# Fitting a nanobody to a bacterial MmcQ/YjbR protein

How does a binder cover exposed aromatic rings while also satisfying the charged side chains and backbone groups around them? That is the problem at this site on a bacterial MmcQ/YjbR family DNA-binding protein, where nonpolar packing and hydrogen bonding must be arranged side by side. All structures and binding outcomes here come from computation, not experiment.

Target sequence: MTTHDDVRRICSRLPGAVEGVDRFGFSVEVKGKFKGFLWTWAERIDPKKARVVNDSVLAIIVPGLAAKDAINQSDPDKYIIDPHYNGFPAVLVRLDAVDPEELEDLIVEAWRCKAPPALVKQYDTSTQ

Starting nanobody (VHH): QVQLQESGGGLVQPGGSLRLSCAASGLSIDEYSASWYRQAPGKERELVATTTPFGGLTQYADSVKGRFTISRDNAKNTVSLQMNSLKPEDTAVYYCNLFLDTSLRDEDYWGQGTQVTVSS

Backbone model:
């Protein structure tokens, strides 16, 4: 079982990662833009009402649709399928089901998708 | 074709409020990062506020934190900026921006801008 504090701890090691405002999530600043790489999922509970934030599920960017499909198929208990995200390269992971090492791998890869090459190189050098 | 139309600018006294709106056509804003930028005369364009795809999180420039609120209404396909406690230094042309940067797509759209003037 993982928590938002586990996510904060992981992101604290990622160069340029910044926690969001209003809602839990992280982005990286690139050339005056903030590129989000993880955030809480908004769930459609009632089809006639607005979606409701579910703090137990994170949307996490993945490198592409092939990676998304592979991850989603790996364990249906860990990953939610939401048609609203069809065609968008992100997975929806249950924090109460994912193990900490898997969560860290997902988050680091999400950050790599958005971070400038110089920051990725800085990170790779420091972790080798 | 994609078009972004800003509205809601105008002249306001210091301490006043304005609400900017950006209507998008030719796309659904859901999967785009939505932002407001501003440019004052003689200065570079700067980020004011941004929200991620699906409205997942927001970020603000330090100069506007606590005073401005970005929001999106996916049903109306609009992005808004509520600007409270306005100061003369907030005077600028405000631009709506939608961008998408994934491994699959790289898209960046801008509106024409709306003037905000804060003066006594």
């Amino acid at each position: 079982m993982t928590t938002h504090d586990d996510v904060r701890r992981i992101c604290s090691r990622l160069p340029g990662a910044v926690e969001g405002v209003d809602r839990f999530g992280f982005s990286v600043e690139v050339k005056g833009k903030f590129k989000g790489f993880l955030w809480t999922w908004a769930e459609r509970i009632d089809p006639k009402k607005a979606r409701v934030v579910n703090d137990s599920v994170l949307a996490i960017i993945v490198p592409g649709l092939a990676a998304k499909d592979a991850i989603n198929q790996s364990d249906p208990d860990k990953y939610i399928i939401d048609p609203h995200y069809n065609g968008f390269p992100a997975v929806l992971v249950r924090l109460d089901a994912v193990d900490p090492e898997e969560l860290e791998d997902l988050i680091v890869e999400a950050w790599r998708c958005k971070a400038p090459p110089a920051l990725v190189k800085q990170y790779d050098t420091s972790t080798q | 074709q994609v078009q972004l139309q800003e509205s809601g600018g105008g002249l306001v006294q210091p301490g006043g409020s304005l609400r900017l709106s950006c209507a998008a056509s030719g796309l659904s804003i859901d999967e785009y990062s939505a932002s407001w930028y501003r440019q004052a005369p003689g200065k570079e364009r700067e980020l004011v506020a941004t929200t991620t795809p699906f409205g997942g999180l927001t970020q603000y420039a330090d100069s506007v934190k606590g005073r401005f609120t970005i929001s999106r209404d996916n049903a109306k396909n609009t992005v808004s900026l509520q600007m409270n406690s306005l100061k003369p230094e907030d005077t600028a042309v405000y631009y709506c921006n939608l961008f998408l940067d994934t491994s699959l797509r790289d898209e960046d759209y801008w509106g024409q801008g709306t003037q905000v003037t804060v003066s006594s």

Residues are numbered sequentially along each chain, not by an antibody scheme. Each step alters the binder and is compared with the working design, the best one so far.

## CDR2 against the target's loops

Step 1 is G56F. The binder's Gly56, in CDR2, hydrogen-bonds through its backbone to the target's Arg23. The variant is predicted to bind far worse. No reliable pose emerges, so its contacts are unknown; the loop may lack room for a ring or need glycine's flexibility.

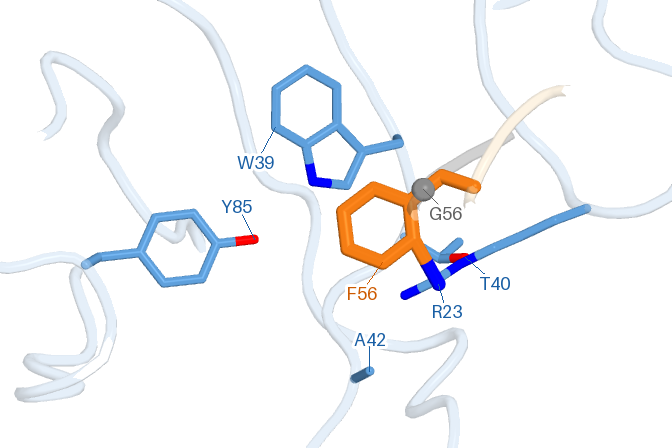
G56F near the target's Arg23, Trp39 and Tyr85, with the old side chain gray, the new one orange and target residues blue. Dashes in these pictures mark polar contacts in a single prediction; the text counts only contacts that most of the models share.

Step 2, G56E, gives the same glycine an acidic side chain beside its partner Arg23. This is predicted to impair binding. Glu56 keeps the backbone bond and packs against the target's Arg23 and Trp39, but the binder loses hydrogen bonds from Gly55 to Arg23 and from Asp30 to His84. Accommodating a side chain seems to disturb other contacts.

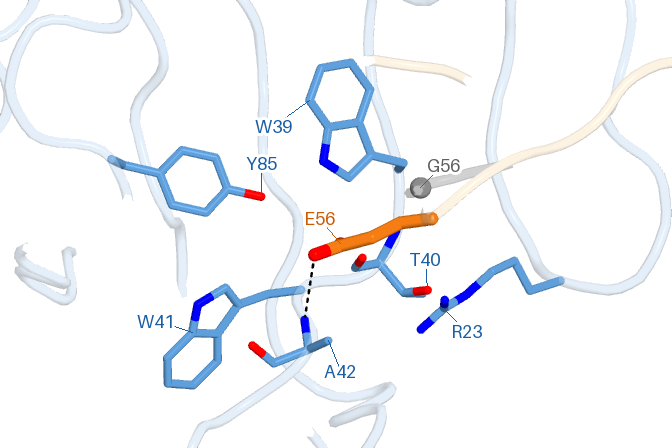
G56E with the target's Arg23, Trp39 and Tyr85.

In step 3, F54I replaces a CDR2 ring that rests against the target's His84, Tyr85 and Phe88. Predicted binding is much worse, and the complex cannot be modelled with confidence. Isoleucine is also hydrophobic, but its branched shape probably cannot cover this aromatic patch as a flat ring does.

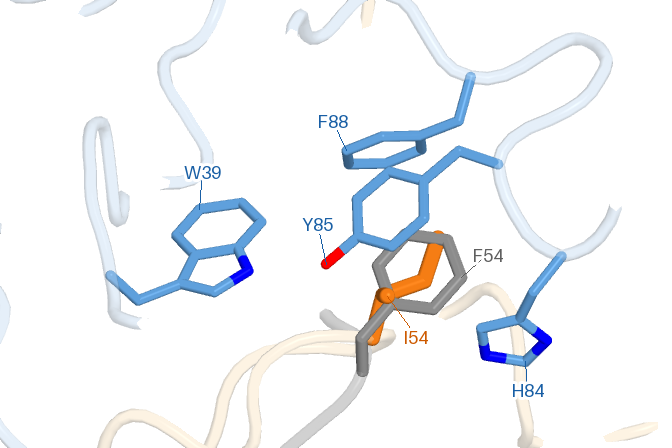
F54I among the target's Trp39, His84, Tyr85 and Phe88.

Step 4 makes T58S in CDR2. The binder's Thr58 pairs backbone to backbone with the target's Val21, and also hydrogen-bonds to that residue's backbone and to Asp22. The serine variant is predicted to bind better and becomes the working design. Ser58 keeps the backbone pairing and the Asp22 bond, and now packs against Asp22, while the binder's Leu57 reaches Trp39. Removing a methyl group may let CDR2 settle closer, although the binder's Tyr37 and Asn97 lose hydrogen bonds to Gly32 and Lys33.

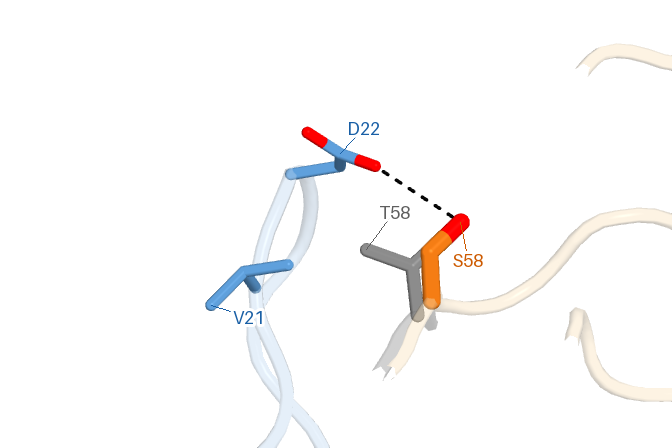
T58S beside the target's Val21 and Asp22.

## Around the aromatic patch and Arg23

Step 5 turns to CDR1 with E31F, where the binder's Glu31 lies against the target's Phe88. The substitution is predicted to impair binding severely. Phe31 touches His84, Tyr85 and Phe88, but the binder shifts, and its Leu47 and Thr50 leave the target's Phe34. The new ring may be competing for the patch that the binder's Phe54 already covers.

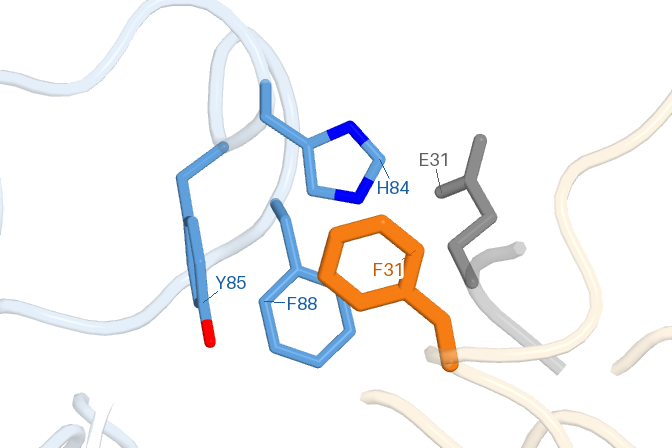
E31F with the target's His84, Tyr85 and Phe88.

Step 6, G56D, places a short acid on the glycine whose backbone binds the target's Arg23. The design is predicted to bind far worse. Asp56 forms a salt bridge with Arg23, yet the backbone bonds from binder positions 55 and 56 to that arginine disappear. An exposed charge pair apparently cannot repay the loss of the geometry that glycine allows.

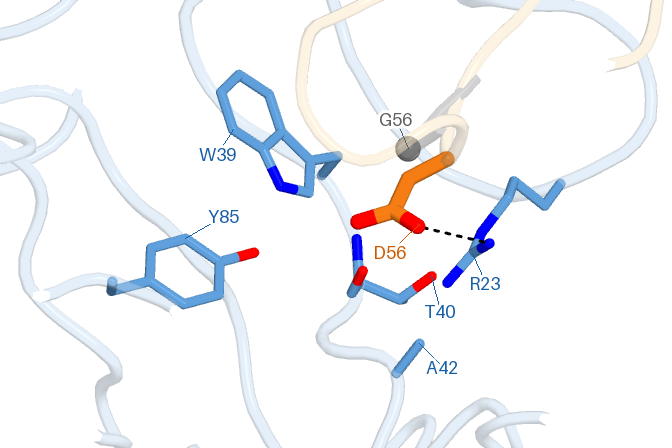
G56D near the target's Arg23, Trp39 and Tyr85.

Step 7 tries T102M in CDR3, where the binder's Thr102 contacts the target's Pro89. The prediction is for worse binding. Met102 still touches Pro89, and the binder's Asp101 gains a salt bridge to Lys114, but Leu104 leaves the target's Leu65 and Gly55 loses its bond to Arg23. The longer side chain may displace its neighbors without finding a new partner.

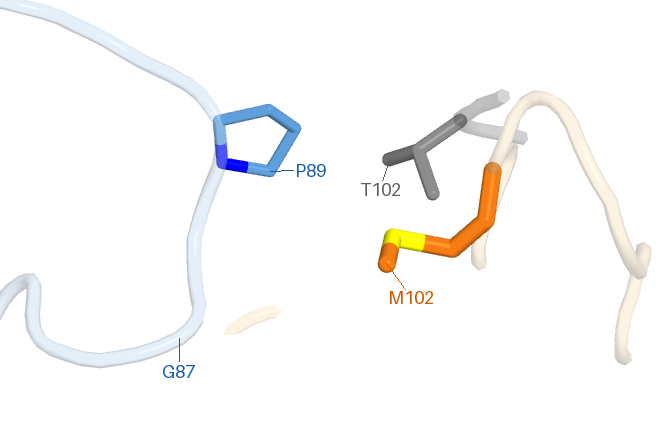
T102M beside the target's Gly87 and Pro89.

In step 8, G55W replaces the adjacent CDR2 glycine, Gly55, which also bonds through its backbone to the target's Arg23. Binding is predicted to be much worse. Trp55 retains that bond, but the binder's pose moves, suggesting that the indole does not fit the original arrangement.

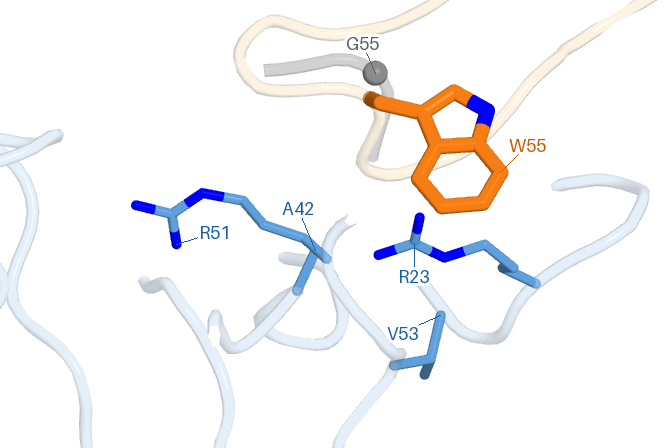
G55W with the target's Arg23, Ala42, Arg51 and Val53.

## Phe88 and the surface beside Trp39

Step 9 combines E31P and L57F. The binder's Glu31 touches the target's Phe88, while Leu57 in CDR2 lies on Gly20, Gly25 and Trp39. Together they are predicted to improve binding, and both enter the working design. Pro31 stays on Phe88, Phe57 adds Arg23, Phe26 and Ser27 to leucine's contacts, and the binder's Ser58 gains a backbone bond to Asp22. Proline may stiffen CDR1, and a ring may lie well over the target's glycines, but neither substitution can be credited alone.

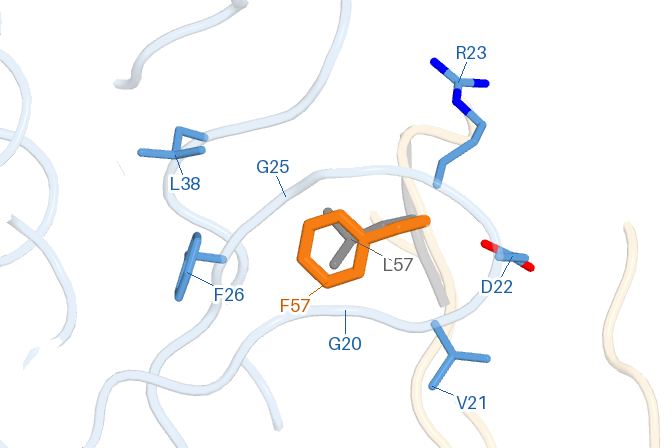
L57F with the target's Gly20, Arg23, Gly25 and Phe26.

Step 10 pairs F57Q with S103A. The binder's Phe57 covers the target from Gly20 across to Trp39, and Ser103 in CDR3 hydrogen-bonds to the backbone of the target's Pro63. This variant is predicted to bind far worse and has no trustworthy pose. It gives up both a broad nonpolar face and a hydroxyl, and this step cannot separate their effects.

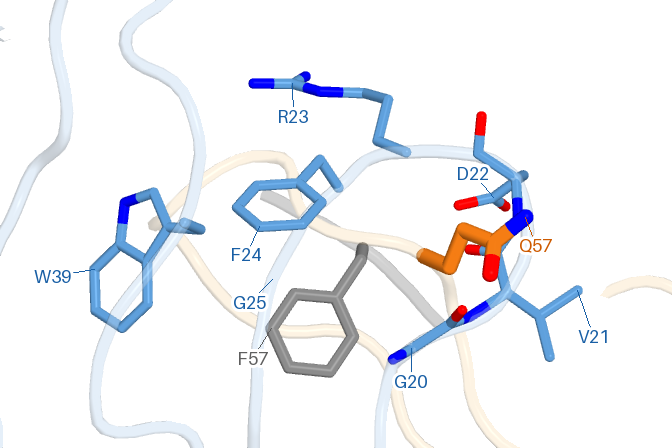
F57Q, laid onto the earlier design's pose, near the target's Gly20, Arg23, Gly25 and Trp39.

Step 11 is G56P, at the glycine that offers a backbone bond to the target's Arg23. Proline is predicted to impair binding greatly. It packs against Arg23 without that bond, and the binder also loses backbone bonds from Gly55 to Arg23 and from Ser58 to Asp22. Aromatic, acidic and cyclic replacements all fare worse here, which suggests a need for glycine's small size or conformational freedom.

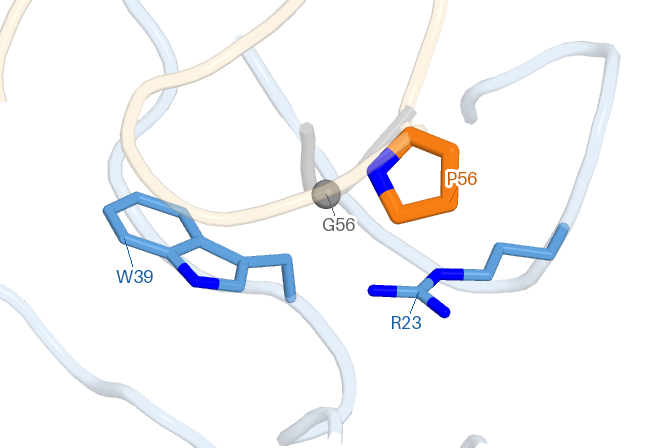
G56P with the target's Arg23 and Trp39.

## CDR3 and its target partners

Step 12, F99S, removes a CDR3 ring that leans on the target's Lys35. The result is predicted to bind better and is carried forward as the working design. Ser99 makes no lasting contact with the target, so contacts do not explain the gain. A small polar residue may simply suit this lysine-rich edge better.

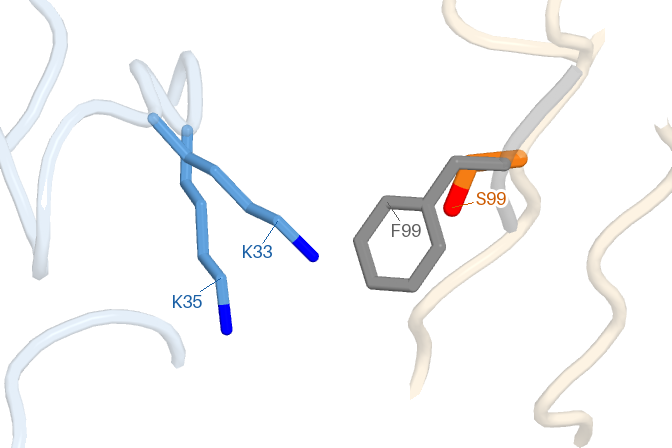
F99S near the target's Lys33 and Lys35.

Step 13 makes L100F, where the binder's Leu100 touches the target's Phe88. Predicted binding is essentially unchanged, and leucine stays. Phe100 meets the same partner, so the larger ring seems to find nothing more to cover.

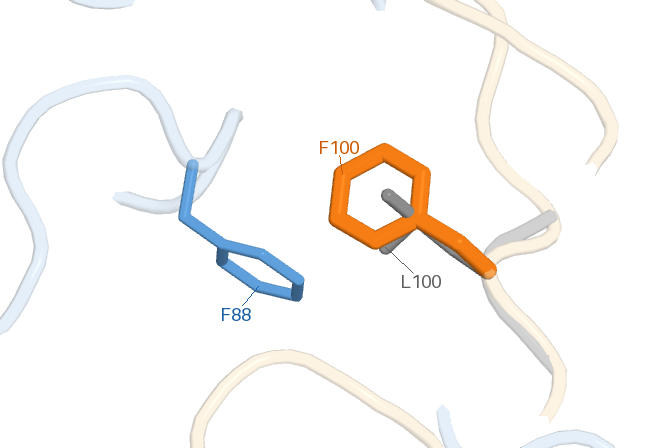
L100F beside the target's Phe88.

Step 14 makes S103A alone, removing the binder hydroxyl that bonds to the backbone of the target's Pro63. The variant is predicted to bind about as well, and serine is retained. Ala103 only grazes Pro63, so the hydrogen bond appears dispensable. This points to F57Q as the likely cause of the loss in step 10.

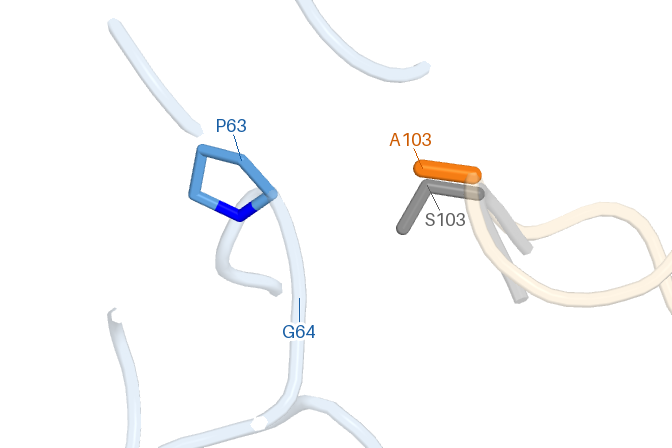
S103A with the target's Pro63 and Gly64.

## The target's Gly20 to Ser27 stretch

In step 15, F57I exchanges the binder ring that spans this stretch and reaches the target's Trp39. Isoleucine is predicted to bind worse. It keeps Gly20, Arg23, Gly25 and Phe26 and adds Phe24, but lets go of Ser27 and Trp39, while the binder's Ser58 loses its backbone bond to Asp22. Like glutamine, it probably lacks the broad, flat face that this surface suits.

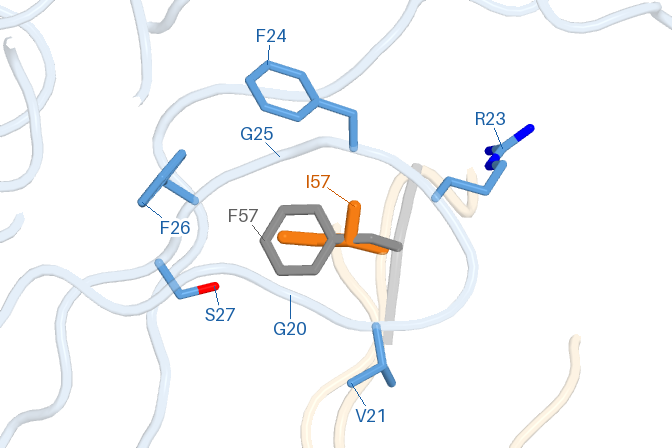
F57I with the target's Gly20, Arg23, Phe24, Gly25, Phe26 and Ser27.

## What the target asks of a binder

The best design overall is the one from step 12, carrying E31P, L57F, T58S and F99S. It is predicted to bind far better than the starting nanobody, with a confidently modelled interface.

Final sequence: QVQLQESGGGLVQPGGSLRLSCAASGLSIDPYSASWYRQAPGKERELVATTTPFGGFSQYADSVKGRFTISRDNAKNTVSLQMNSLKPEDTAVYYCNLSLDTSLRDEDYWGQGTQVTVSS

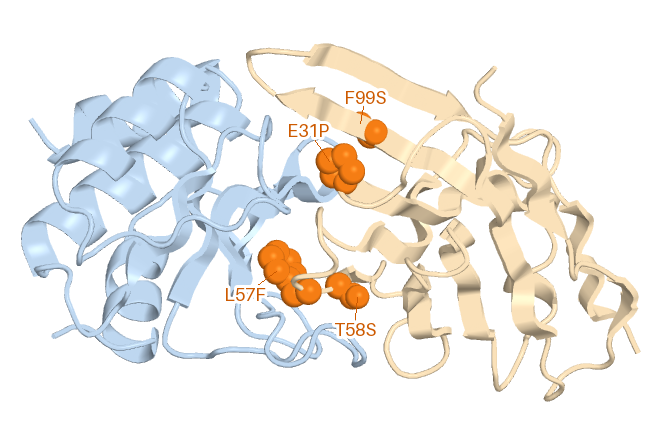
The final complex, with the target pale blue, the binder pale orange and side chains that differ from the start as orange spheres.

The predictions favor an interface centered on CDR2. They prefer an aromatic ring at binder position 54 against the target's His84, Tyr85 and Phe88, and another at 57 across Gly20, Gly25 and Trp39. Between these rings, they favor glycines at 55 and 56 beside the target's Arg23. Serine at 58 supplies a small hydroxyl next to Val21 and Asp22.

Around this core, the models accept a compact proline at binder position 31, and prefer serine to phenylalanine at 99 and threonine to methionine at 102. Positions 100 and 103 tolerate the alternatives tried. The binder's Leu47, Thr50 and Gln59 pack against the target's Phe34, and Asp101 pairs with Lys35, though no step tests these directly.

The predictions argue against replacing either CDR2 ring with isoleucine, putting glutamine at 57, or crowding the aromatic patch from position 31. They also disfavor side chains on the glycine pair, even one that makes a salt bridge.